# Reading an antibody interface on a Bacillales phosphatase

A protein surface that mixes oily side chains, charges and exposed backbone poses a chemical problem. A binder must cover the oily parts without stranding polar groups that water would otherwise satisfy. The target here, a dual specificity protein phosphatase family protein from Bacillales, offers such a surface across several helices and the loops and strand beside them.

Target sequence: MNIVEMIPHQLYIGGKIKNSDLEFIYNHITAIINLRTEPDLLPFNFNQIVMVWTPLTISSTPGVNWTIKMTKLISRLIDSKHIVFLHDTIGIQRLGFVITAFYMYRFNLTRDQALALIRQKKSNINPPENYMNLLLEFEATLQRS

The binder is an antibody Fv, with a heavy chain (HC) and a light chain (LC).

Starting design: VH: QVQLVQSGAEVKKPGSSVKVSCKASGYTFGDKKTHWVRQAPGQGLEWIGYIVPKVGLTEYNQKFKDKATITADESTNTAYMELSSLRSEDTAVYYCARQKRRIDYWGQGTLVTVSS VL: DIQMTQSPSTLSASVGDRVTITCSASSSLSFIHWYQQKPGKAPKLLIYTTSKLQSGVPARFSGSGSGTEFTLTISSLQPDDFATYYCHQNLSLPLTFGQGTKVEVK

Here is the predicted structure of the unmutated complex.
Amino acid sequence: MNIVEMIPHQLYIGGKIKNSDLEFIYNHITAIINLRTEPDLLPFNFNQIVMVWTPLTISSTPGVNWTIKMTKLISRLIDSKHIVFLHDTIGIQRLGFVITAFYMYRFNLTRDQALALIRQKKSNINPPENYMNLLLEFEATLQRS
Amino acid sequence: QVQLVQSGAEVKKPGSSVKVSCKASGYTFGDKKTHWVRQAPGQGLEWIGYIVPKVGLTEYNQKFKDKATITADESTNTAYMELSSLRSEDTAVYYCARQKRRIDYWGQGTLVTVSS
Amino acid sequence: DIQMTQSPSTLSASVGDRVTITCSASSSLSFIHWYQQKPGKAPKLLIYTTSKLQSGVPARFSGSGSGTEFTLTISSLQPDDFATYYCHQNLSLPLTFGQGTKVEVK
């Protein structure tokens, strides 16, 4: 299955949405956060899903302020009782950055604690090196807040 | 507001075990760290470990890894710490404490006395 | 493990005195925290991230320092300030506290 459950009834992750994912998304997902550089295209009867498009690239990082805003957005959606699907293209690199940052923010964890927990559910999660460095900067920011 | 209420004092014999409870209210218990800290009579504070209930993460001070077991029940907003193989040196007040960004709210403490 | 060493262990002072407590860390720390504890009570957060006062803490309390050396200062000691004070680091596991400094009536 392309979709992995991270937090029951709250948070799911994966890669680019495939036709085989549509039944699950229709029945269980209420918000989608798309990290790809291309928009998601869903059938018209999915129009009740909150669609958030926040593209990332592998080659450049968005900075600590973007990371704070994204982790707060995911938290607000979950606190509003949304069931969130967070995805990039392959479900490894950009997704790996965002899900790690969210765990760090939500549960007050170090980067390495968050990665270890996440990899128990999706073992191939692997943020690129530039994003790994941003996560350390984010960690320092969270400690001071 | 934020409150942590601990179970009452315990008197135990050496070799037995004890389970101390810490009931949380006024915040989202599952998402926050709950710490356990002990204070032996006339002594300072020693960190035992913490739990993040939502994700089942525990961290222990290596000194206490074979002594203490920290658990939580989200349905009752309660953290637990079990101390095994009690010895007289385990006599102390045991505190639970919440961490959002920093440890900011403490339970009232639970005195555990170990004597023959 | 990062050891936190406070000085002095006990300090006798009178109301109105300026009180300074030091905390030495065995490794450099970006910041530390200070807790106040009165007999029979749980510790109470006093100062976080070296110099910021927790809500409800009087302005006579201040904190400073960097690297391995940190201080807590009470500018004019009040009767309510007779207590034991602990420095604390939460940057490295295991979390550690100083051994405490008891501030008592002279």

Every structure below is computed, and every gain, loss or tie is an estimate rather than a measurement. Numbering runs sequentially along each chain and follows no antibody scheme. Binder residues carry HC or LC, and residues without a chain label belong to the target. Each variant is built on the best design so far and compared with it.

## 1. HC R101W

HC R101, in CDR-H3, hydrogen bonds to the backbone of target Y105 and rests against S145. What is your verdict on tryptophan here: a help, a hindrance, or neither?

Prediction: A help, and the mutation is carried forward. The tryptophan gives up the hydrogen bond and lies against Y105, L142 and S145. Its broad ring probably compensates by covering nonpolar surface.

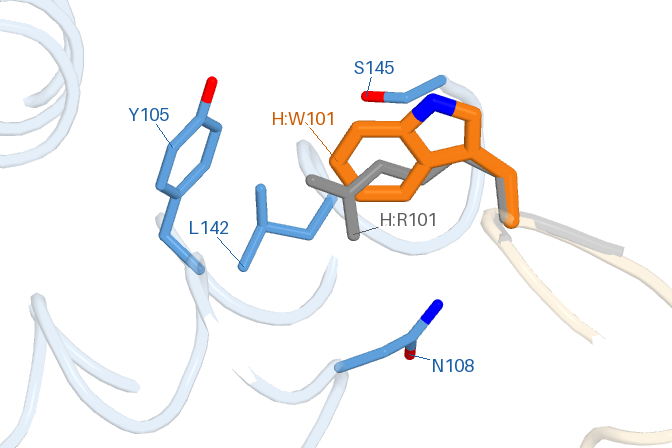
HC R101W near target Y105, N108, L142 and S145, with the old side chain gray, the new one orange and target residues blue. Each close-up shows one of several predicted models, with close polar atoms joined by dashes; the text goes by what most predictions agree on, which may be fewer bonds.

## 2. HC V52I

HC V52, in CDR-H2, sits against the ring of target F107. Should isoleucine be avoided here?

Prediction: Yes, modelled binding drops, so valine stays. Isoleucine still meets F107, but HC D31 loses that ring and comes near the like-charged D79, while HC L57 leaves L117. The extra carbon may push the neighbouring residues out of place.

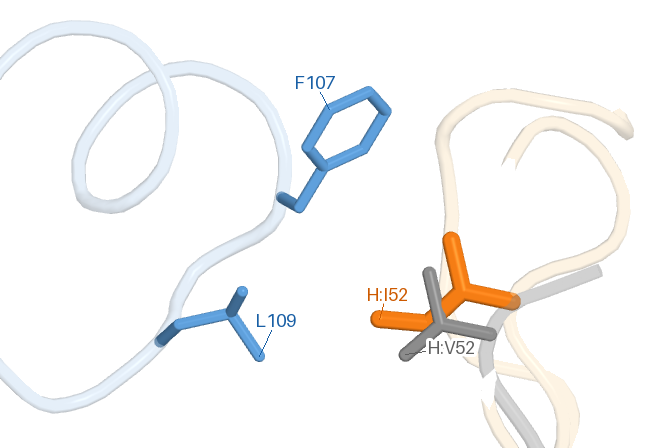
HC V52I beside target F107 and L109.

## 3. HC D31W

HC D31, in CDR-H1, forms a salt bridge with target R106 and touches F107. Where does tryptophan belong: stronger binder, weaker binder, or no change?

Prediction: A much weaker binder, and it is set aside. The model cannot place the complex reliably, so there are no new contacts to interpret. Losing the charge that pairs with R106 is a plausible cause.

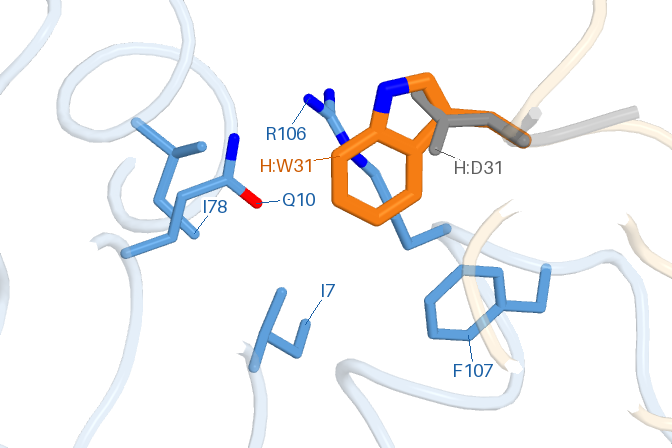
HC D31W with target I7, Q10, I78, R106 and F107.

## 4. LC L91V

LC L91, in CDR-L3, leans on target Q143. Would valine count as an affinity-maturing change?

Prediction: No, it sharply erodes computed affinity, and leucine stays. Valine keeps no consistent contact with the target. Being a carbon shorter, it probably cannot reach Q143.

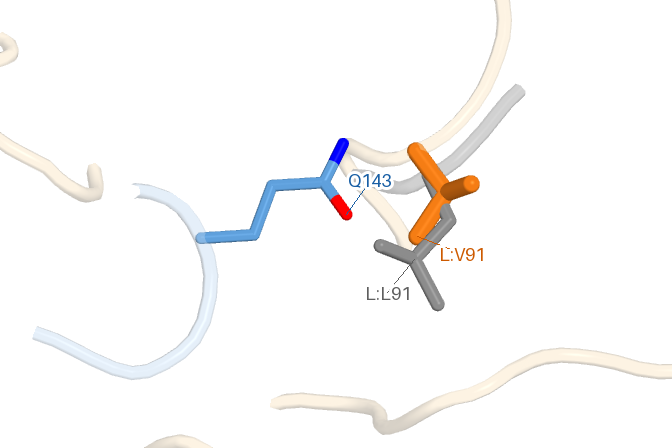
LC L91V and target Q143.

## 5. HC Q99R

HC Q99, in CDR-H3, only grazes target N108. In which direction does arginine shift affinity?

Prediction: Steeply downward, so glutamine is kept. No dependable binding arrangement emerges, which leaves the cause uncertain. A longer, charged side chain may not fit at the base of this loop.

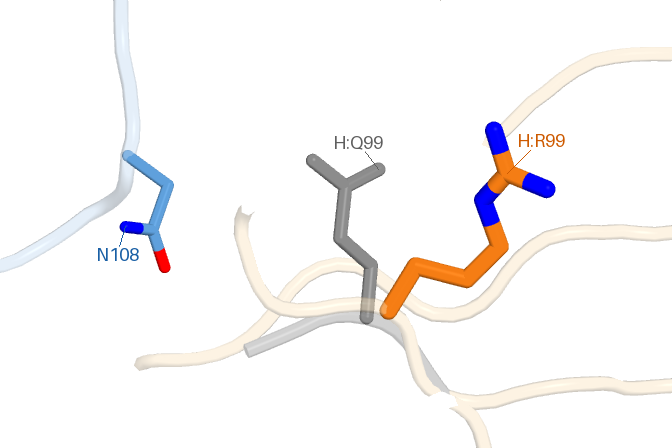
HC Q99R near target N108.

## 6. HC D31M

HC D31 pairs with target R106 and touches F107. Is flexible, uncharged methionine a help, a hindrance, or neither?

Prediction: A major hindrance, and aspartate stays. Methionine touches both residues but cannot form the salt bridge. Elsewhere, HC W101 trades Y105 and S145 for N108 and Q143, HC R102 gains a hydrogen bond to the Q143 backbone, and HC E59 loses its bond to Q113. Nonpolar contact seems a poor substitute for the charge pair.

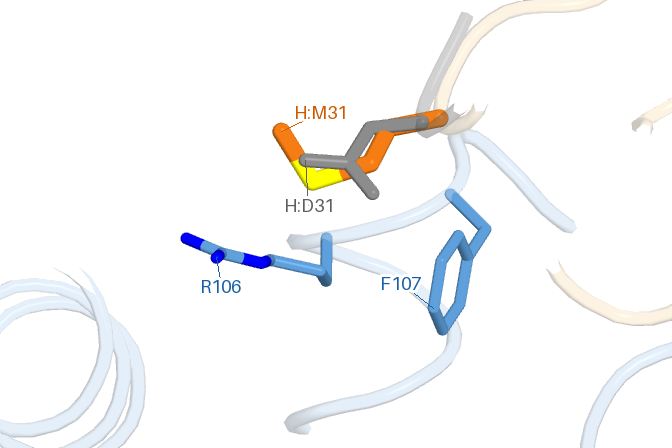
HC D31M beside target R106 and F107.

## 7. HC K33R

HC K33, in CDR-H1, hydrogen bonds to the backbone of target N108. Should a swap to arginine be avoided?

Prediction: Yes, expected binding falls heavily, and lysine is retained. The modelled complex becomes too uncertain to read. Since both residues are positive, the trouble may be shape: arginine's wide, flat tip might not fit where lysine's small amino group does.

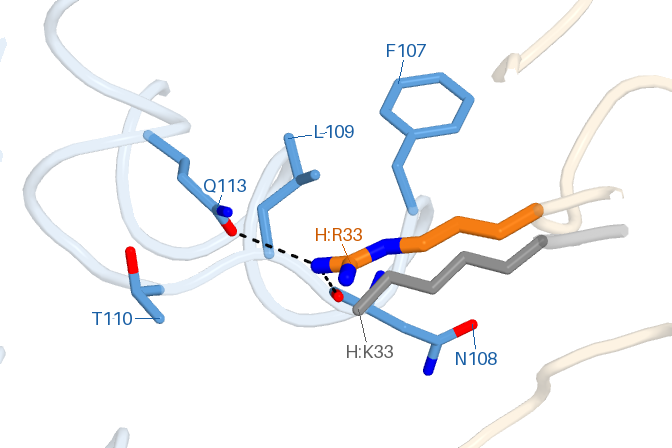
HC K33R with target F107, N108, L109, T110 and Q113.

## 8. HC K54R

HC K54, in CDR-H2, lies against target I7 and F107. Does arginine make a stronger binder, a weaker binder, or no change?

Prediction: A stronger binder, which becomes the best design so far. Arginine touches the same residues, so the contacts do not explain the gain.

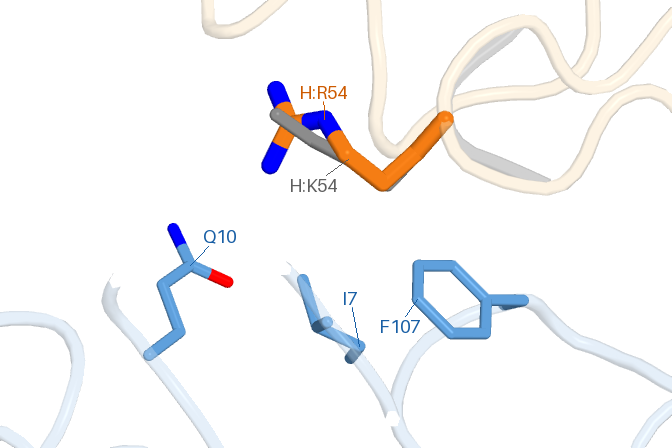
HC K54R near target I7, Q10 and F107.

## 9. HC K100N + HC W101R + LC F31Q

In CDR-H3, HC K100 hydrogen bonds through its backbone to target N108, and HC W101 covers Y105, L142 and S145. In CDR-L1, LC F31 rests on Q143 and R144. Would these mutations together mature affinity?

Prediction: Yes, computed affinity improves, and all three are carried forward. HC N100 keeps the backbone bond. The restored HC R101 hydrogen bonds to the Y105 backbone and to N108, which it also lies against. LC Q31 stays against Q143 and bonds to its backbone. Elsewhere, LC K52 bonds to the R144 backbone and HC V55 reaches Y103.

Satisfying the exposed backbone at these helix ends may be worth more than covering it with rings. No single mutation can take the credit, however, and arginine is not shown to beat tryptophan by itself.

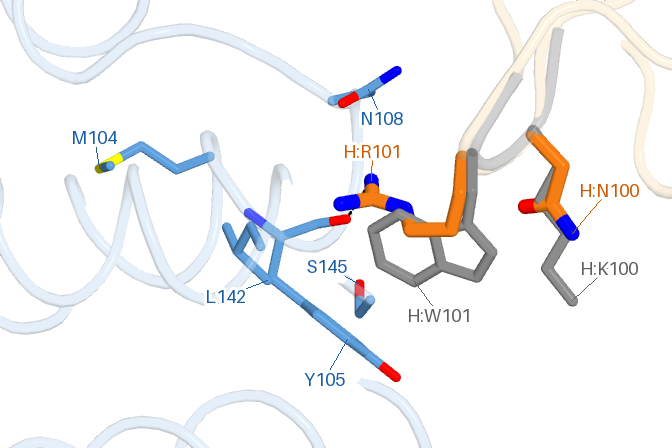
HC W101R and HC K100N with target M104, Y105, N108, L142 and S145.

## 10. HC D31N + HC R54E + LC Q31M

HC D31 pairs with target R106 and touches F107, HC R54 lies on I7 and F107, and LC Q31 bonds to the Q143 backbone. Which way does this combination move affinity?

Prediction: Downward, so none of it is kept. HC N31 touches R106 and F107 without a salt bridge. HC E54 keeps I7 and F107 and adds a hydrogen bond to Q10. LC M31 contacts Q143 and R144 but loses the backbone bond, and HC V55 leaves Y103. The lost polar pairings may outweigh the new one, though the mutations cannot be judged separately.

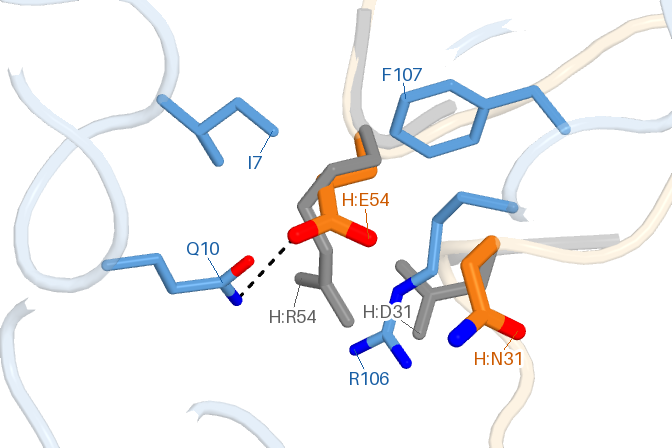
HC R54E and HC D31N with target I7, Q10, R106 and F107.

## 11. HC R102Q

HC R102, in CDR-H3, hydrogen bonds to the backbone of target S145, the last residue of the sequence shown. Does glutamine help, hinder, or do neither?

Prediction: Neither, really, and arginine stays. Glutamine only brushes Q143 and S145. The lost bond apparently contributes little, perhaps because a chain end tends to be mobile and exposed to water.

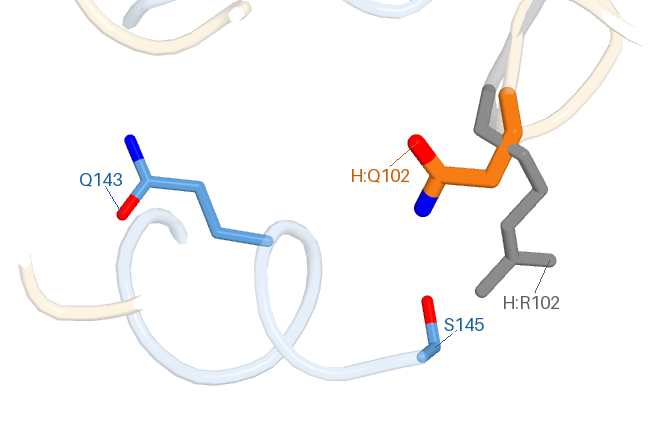
HC R102Q beside target Q143 and S145.

## 12. HC N100Y

HC N100 hydrogen bonds through its backbone to target N108. Should tyrosine be avoided here?

Prediction: Not necessarily; it is about neutral, and asparagine stays. Tyrosine makes the same bond, as lysine did earlier. A contact made by the main chain probably leaves the side chain fairly free to vary.

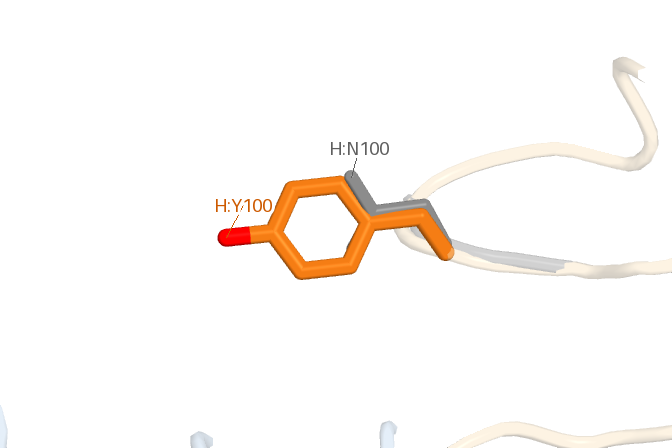
HC N100Y, with no target residue close enough to be drawn.

## 13. HC D31W

HC D31 still pairs with target R106 and touches F107, but the design has changed since variant 3. In this setting, does tryptophan give a stronger binder, a weaker binder, or no change?

Prediction: A far weaker binder, again discarded. The antibody shifts on the target, and HC W31 now touches E23 and bonds through its backbone to H28. HC K33 no longer lies against N108, HC R54 leaves I7, and HC V55 leaves Y103. A bulky ring in place of the salt bridge seems unable to hold the original arrangement.

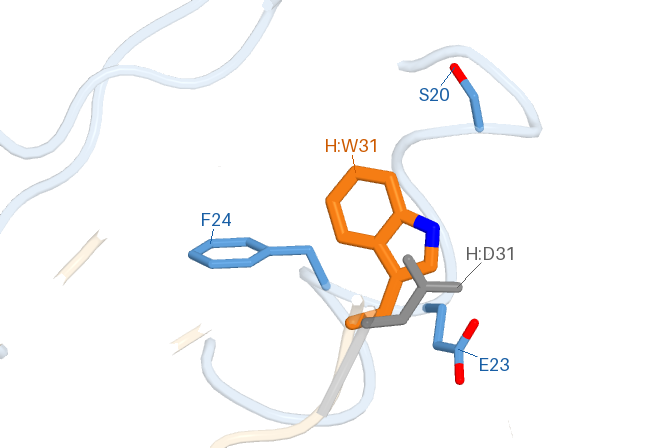
HC D31W with target S20, E23 and F24, the old binder laid onto the new pose.

## 14. HC R54K

HC R54 rests on target I7 and F107. Would a return to lysine be affinity-maturing?

Prediction: No, computed affinity stays about flat, and arginine remains. Lysine touches the same residues, although HC V55 loses Y103. Arginine's advantage in variant 8 thus appears to depend on the surrounding design, and either long side chain can cover this patch.

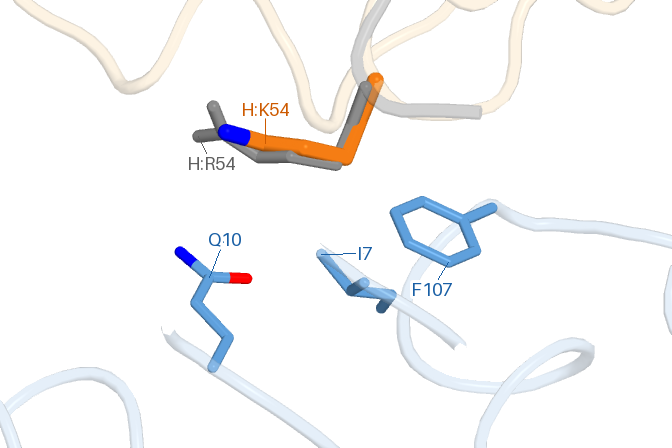
HC R54K near target I7, Q10 and F107.

## 15. HC D31K

HC D31 sets its negative charge against target R106, next to F107. In which direction does lysine move affinity?

Prediction: Far downward, and aspartate stays. Lysine touches R106, putting like charges together, and HC R54 also ends up near R106 while losing I7. HC V55 leaves Y103, and HC R101 no longer rests against N108. Repulsion probably adds to the cost of the missing salt bridge.

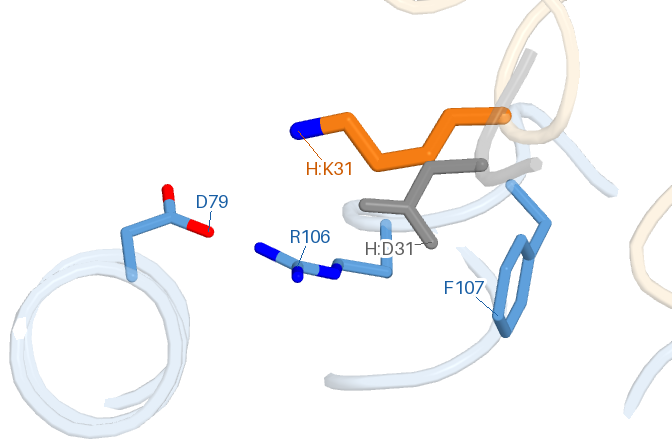
HC D31K with target D79, R106 and F107.

## 16. HC V55Q

HC V55, in CDR-H2, nestles among target Y103, F107 and L117. What is your verdict on glutamine: a help, a hindrance, or neither?

Prediction: A large hindrance, so valine stays. Glutamine keeps F107 and L117 but loses Y103, and HC R101 stops lying against N108. Other variants lose Y103 at less cost, so the likelier problem is a polar amide in an oily hollow.

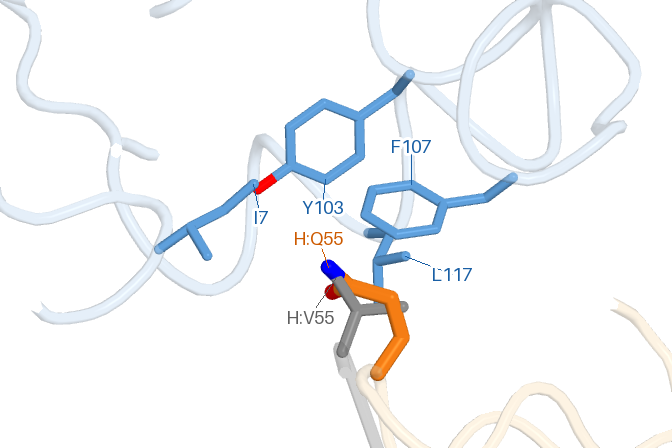
HC V55Q among target I7, Y103, F107 and L117.

## What this target asks of a binder

The best design overall is variant 9, which differs from the start by HC K54R + HC K100N + LC F31Q. It is predicted to bind far better than the starting design, and its interface is modelled with confidence.

Final design: VH: QVQLVQSGAEVKKPGSSVKVSCKASGYTFGDKKTHWVRQAPGQGLEWIGYIVPRVGLTEYNQKFKDKATITADESTNTAYMELSSLRSEDTAVYYCARQNRRIDYWGQGTLVTVSS VL: DIQMTQSPSTLSASVGDRVTITCSASSSLSQIHWYQQKPGKAPKLLIYTTSKLQSGVPARFSGSGSGTEFTLTISSLQPDDFATYYCHQNLSLPLTFGQGTKVEVK

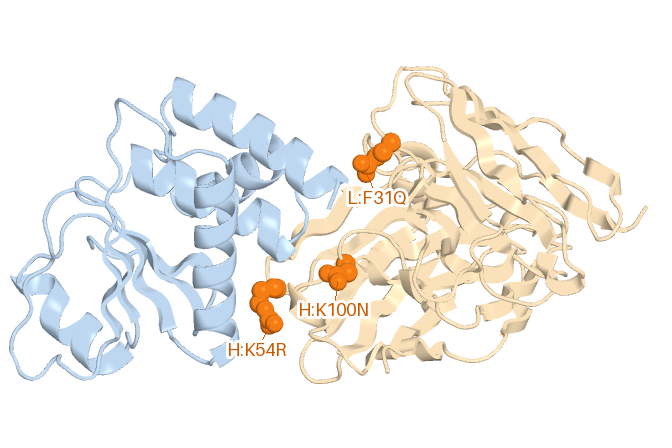
The whole final complex, with the target pale blue, the binder pale orange and side chains that differ from the start as orange spheres.

The predictions most consistently favor aspartate at HC 31, opposite target R106. Around F107 they favor compact, nonpolar valines at HC 52 and HC 55, with a long arginine or lysine at HC 54 extending to I7. Near N108 they favor lysine at HC 33 and glutamine at HC 99, and against Q143 they favor the reach of leucine at LC 91.

The exposed backbone of Y105, Q143 and R144 appears to suit hydrogen bond donors such as HC R101, LC Q31 and LC K52. That evidence comes from a combined variant, and tryptophan at HC 101 also scores well in an earlier setting. HC 100 and HC 102 look more tolerant of change.

The predictions argue against removing or reversing the charge at HC 31, enlarging HC 33, HC 52 or HC 99, making HC 55 polar, and shortening LC 91. At this site, even a conservative swap can carry a large predicted cost.